# Fitting a minibinder to the helices and strands of prefoldin subunit 6

This site on fungal prefoldin subunit 6 posed a mixed chemical problem. Helices and strands lay side by side, and greasy side chains sat among charged ones. A binder covering such a surface has to shield the nonpolar parts from water without leaving polar groups buried and unpaired.

The target sequence: MSLEARLQAASADFQKLQAELADAVEARQRLDAQLSENELVRKEFAVLTPKNVVYKMIGPVLVKQEQAEATANVAKRLEFIRSEIKRMEAHLQSVSEKSEKKKQEVRPRVPASRVARPTADRCARS

The starting minibinder, 66 residues long: SEADEILRALRAGEYPLKIPPSMPKEEREYLKEEIAKILGGNVDRVAFEDENGWIHLFIQYDKEND

All structures and shifts in binding described here were computed, and none was confirmed by measurement. Each candidate was built on the best design so far, called the parent, and compared with it.

## The second helix, the second strand and the tail

The first candidate, K32I+E33F, made two charged residues on the binder's second helix nonpolar. K32 had rested against target M57 and P60, and E33 against P60. With both changes in place, the target was predicted to be engaged about as well as by the parent, which was kept. The old contacts survived and I32 also reached target L62, but the added nonpolar surface brought no evident benefit.

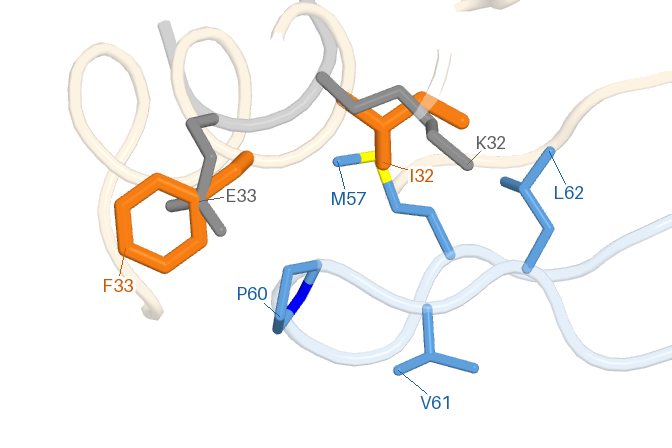
K32I+E33F beside target M57, P60 and L62, with old side chains in gray, new ones in orange and target residues in blue. Dashes in these pictures mark polar contacts in a single prediction; a bond that most other predictions lack is treated as absent in the text.

E49F+Y61I altered the second strand and the tail. Binder E49 had paired backbones with target V53 and hydrogen-bonded to N52 and Y55, while binder Y61 lay against target Q34 and made a backbone hydrogen bond to R77. The variant looked like a worse binder than the parent in the prediction. It could not be placed reliably on the target, so lost hydrogen bonding was only a possible cause.

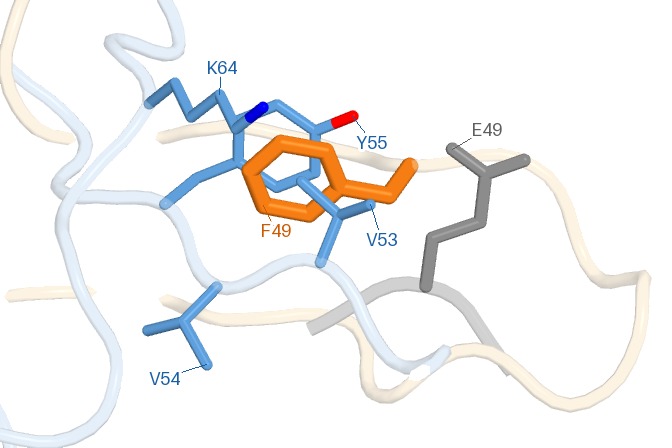
E49F, laid onto the parent's pose, near target V53, V54 and Y55.

D44Y+I59Y put a tyrosine on each of two binder strands. D44 had formed a salt bridge with target R77, and I59 had grazed target E37 and V41. Predicted association was disfavored relative to the parent. No dependable pose emerged; the extra bulk may have been hard to fit, but neither change was isolated.

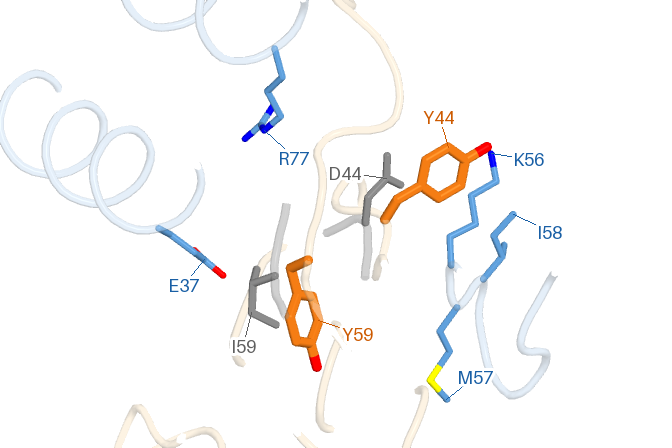
D44Y+I59Y with target E37, K56, M57 and R77.

K32F+D66Q replaced the helix lysine lying on target M57 and P60, along with a tail aspartate hydrogen-bonded to target Q34. In terms of predicted binding, this was a large improvement, and it became the parent. F32 covered target M57, P60 and L62, Q66 had no lasting partner, and binder F48 gained contact with target F45. Isoleucine had also reached L62, so the broad aromatic ring may have fitted the patch better, although D66Q could have contributed.

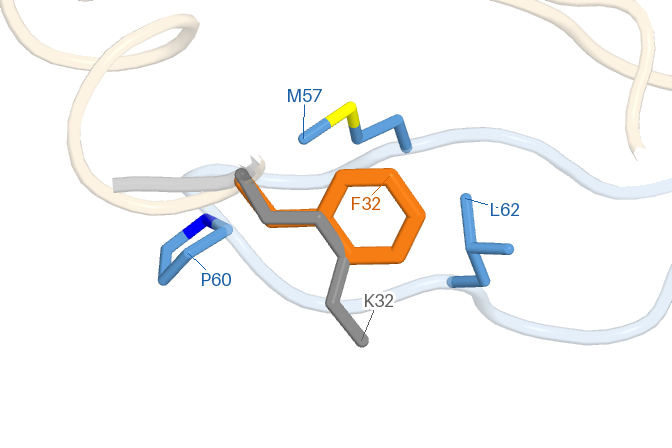
K32F beside target M57, P60 and L62.

## Across the binder's sheet

In V46M+Y61D, the old valine had sat against target V41 and F45. The tyrosine had touched target Q34 and E37, with a backbone hydrogen bond to R77. With these changes, the modelled target was engaged less well than by the parent. M46 left V41 and met target F45, A70 and V74, D61 made only a backbone hydrogen bond to target E37, and binder I55 reached target Y55. Either an overlong side chain or the missing ring could explain the decline.

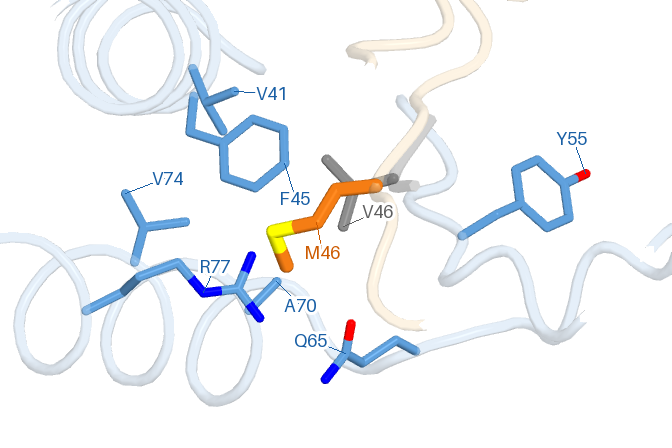
V46M among target V41, F45, A70 and V74.

R45A shortened a strand residue that both leaned on target M57 and paired with its backbone. The variant looked neither better nor worse than the parent in the calculation and was not kept. Alanine preserved both interactions, suggesting that the arginine's charged end mattered little, though binder I55 lost touch with target L62.

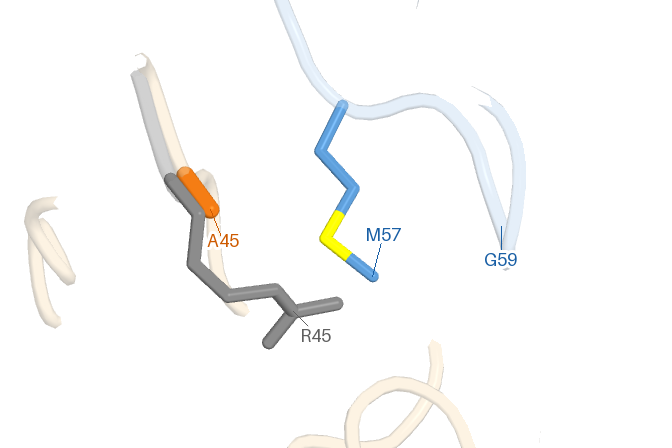
R45A next to target M57 and G59.

Q60N removed one methylene from a third-strand glutamine that hydrogen-bonded to target N38 and lay against N38 and R77. For this binder, computed association was less favorable than for the parent. N60 only brushed target E37, N38 and R77, so the same amide on a shorter stalk apparently fell short of its partner.

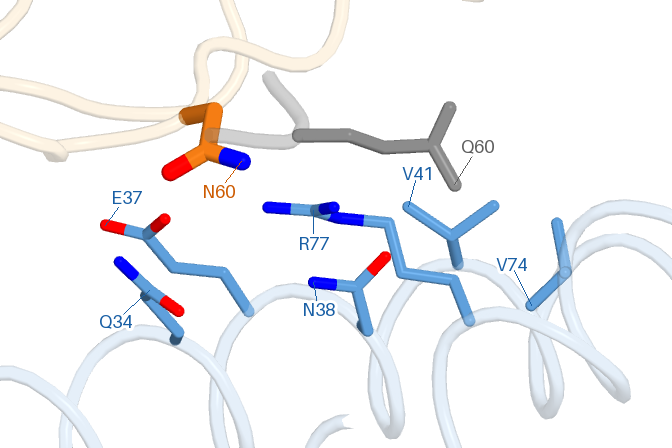
Q60N with target E37, N38 and R77.

V46F+A47G changed strand neighbors: V46 had touched target V41 and F45, and A47 had paired backbones with target Y55. For predicted binding, this was a large step backward from the parent. F46 kept its partners and added target V74, G47 still paired, and binder F48 reached target E44, but binder Q60 lost its hydrogen bond to N38. The ring may have crowded the interface, or the flexible glycine may have loosened the strand.

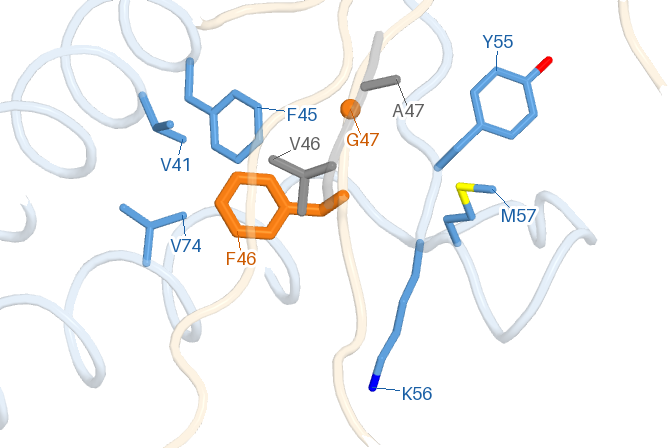
V46F+A47G near target V41, F45, Y55 and V74.

## Facing the target's helices

I59Y+K63E involved two marginal contacts, binder I59 with target E37 and binder K63 with target R77. With the pair in place, predicted engagement matched that of the parent, which stayed. Y59 remained peripheral and E63 found no steady partner. Binder Y15 gained a hydrogen bond to the target E37 backbone and contact with L40, while binder V46 lost target V41. Tolerance of Y59 here hinted that D44Y had been the liability in the double-tyrosine candidate.

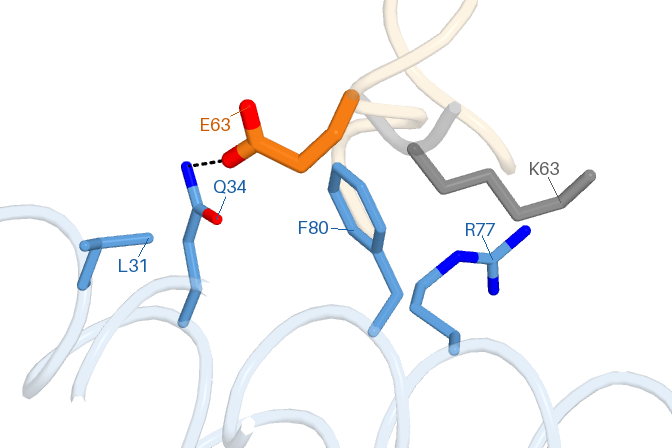
K63E with target Q34, R77 and F80.

E33M+F58S changed the helix glutamate beside target P60 and a third-strand phenylalanine spread over target L40, V41 and E44. The modelled variant looked like a far worse binder than the parent. M33 still met P60 and binder F48 picked up E44, but S58 scarcely reached V41 and E44. Leaving that stretch of helix uncovered was the likelier cause.

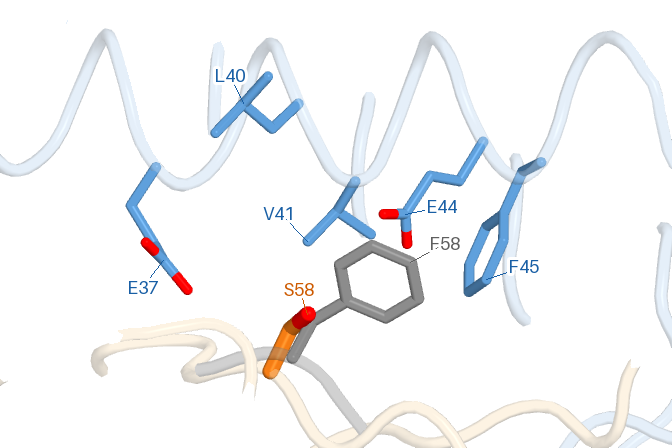
F58S opposite target L40, V41 and E44.

Y15Q+E33M combined the same change beside target P60 with one at a loop tyrosine that had skimmed target L40. Predicted association was favored over the parent, and both changes were carried forward. Q15 lightly touched target E37 and L40, and M33 stayed on P60, so the contacts explained little. Methionine may suit the nonpolar proline ring, but neither change was tested alone. The result did strengthen the case against F58S.

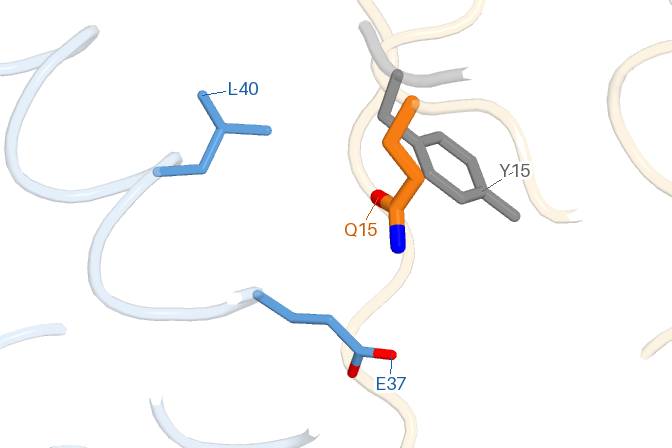
Y15Q near target E37 and L40.

## Around target M57 and R77

R45A was applied to the new parent, where the arginine still lay on target M57 and paired with its backbone. In predicted binding it was neither a gain nor a loss, and arginine stayed. A45 again held both interactions, as expected of a position working largely through its backbone. Packing lapsed between binder D44 and target R77, and between binder I55 and target L62.

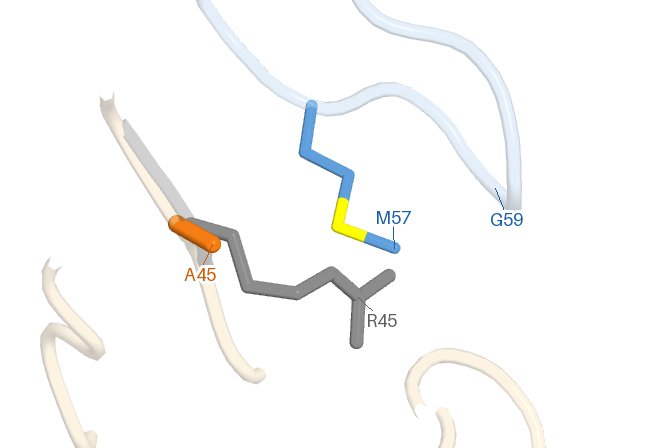
R45A alongside target M57 and G59.

D44A removed the aspartate that rested against target R77 and formed a salt bridge with it. With alanine in place, the target was predicted to be engaged better, and this candidate became the parent. A44 hardly touched R77, while binder D62 gained contact with target I81. Exposed salt bridges often barely repay the cost of shedding water, and a small neutral residue may have let the acidic tail settle around R77. A need for room would also fit the earlier result with tyrosine.

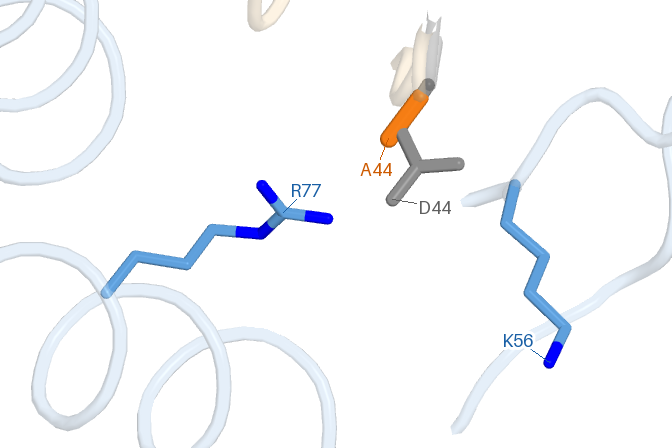
D44A with target K56 and R77.

## The third strand and the strand pairing

Q60M replaced the glutamine that hydrogen-bonded to target N38 and leaned on R77. In the prediction, the variant looked like a weaker binder than the parent. M60 lay against target N38, V41 and R77, and binder Y61 gained a backbone hydrogen bond to target E37. However, binder positions 60 and 62 both lost their hydrogen bonds to N38, and D62 left target I81. Together with Q60N, this suggested a need for both reach and polarity.

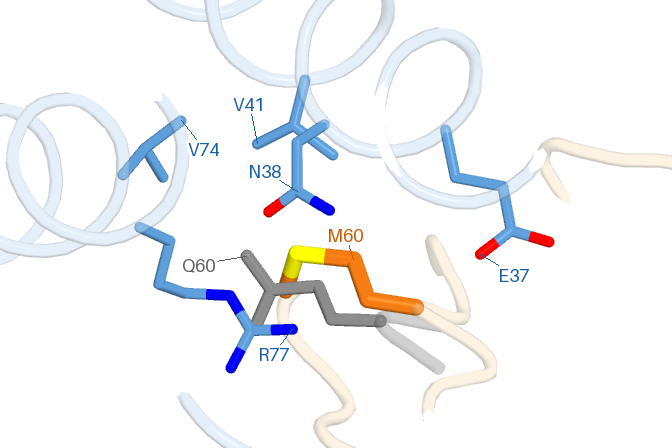
Q60M among target N38, V41 and R77.

E49D+L57A shortened two binder residues. E49 had hydrogen-bonded with target N52, V53 and Y55, and L57 had rested on target M57. Computed association was strongly disfavored relative to the parent, and no trustworthy pose was found. Aspartate might have fallen short of Y55, or alanine might have left a cavity beside M57, but the two effects could not be separated.

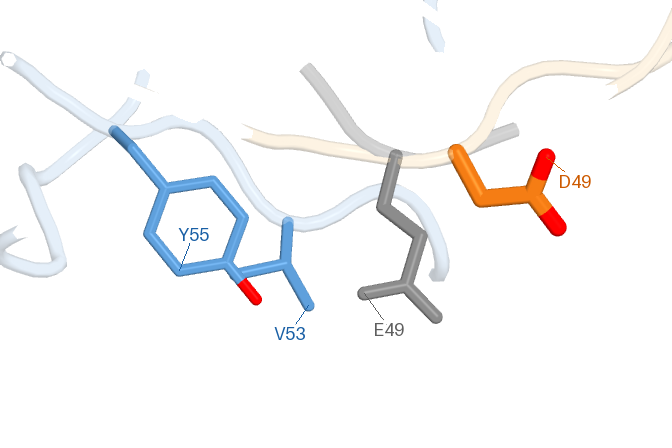
E49D, laid onto the parent's pose, beside target V53 and Y55.

F58H put a smaller, more polar ring in place of the phenylalanine covering target L40, V41 and E44. In terms of predicted binding, it was a long step back from the parent. H58 touched the same residues and binder Y61 gained a backbone hydrogen bond to target E37, but binder D62 lost its links to target N38, R77 and I81. As with serine, the likely problem was too little nonpolar surface.

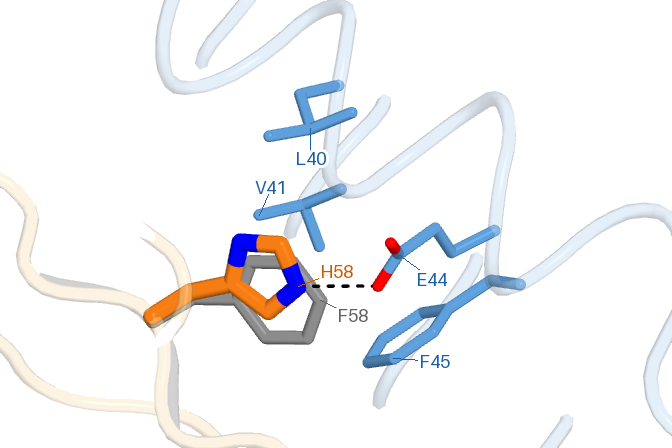
F58H against target L40, V41 and E44.

## The whole interface

The best design carried Y15Q+K32F+E33M+D44A+D66Q. It was predicted to bind far better than the start, with a confidently modelled interface.

Its sequence: SEADEILRALRAGEQPLKIPPSMPKEEREYLFMEIAKILGGNVARVAFEDENGWIHLFIQYDKENQ

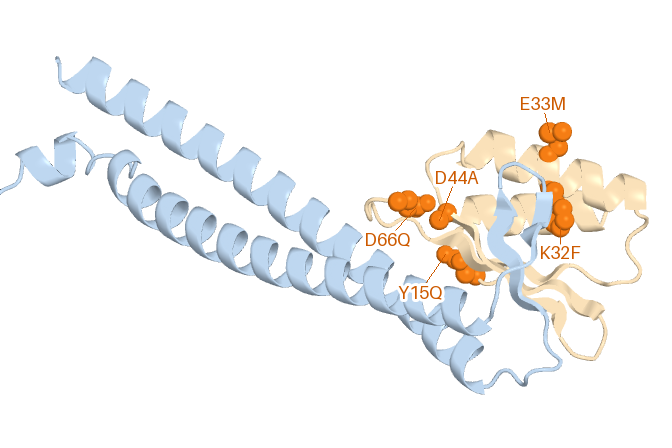
The final complex, with the target in pale blue, the binder in pale orange and side chains that differ from the start as orange spheres.

The predictions favored a binder strand whose positions 45, 47 and 49 paired backbones with target M57, Y55 and V53, flanked by nonpolar packing. On one side, binder F32, M33, A36, I55 and L57 covered the patch around target M57, P60 and L62. On the other, binder V46, F48 and F58 covered the helix bearing target L40, V41 and F45.

Single changes gave the clearest preferences: a nonpolar aromatic at binder position 58, a long amide at 60 to reach target N38, and alanine over aspartate at 44, with binder D62 and E64 supplying the salt bridges to target R77. Position 45 accepted arginine or alanine. The predictions argued against polar replacements at 58 and shorter or nonpolar ones at 60. Less certainly, since these changes came in pairs, they favored avoiding bulk at 44 and 46 and glycine at 47, and keeping binder E49, L57 and Y61.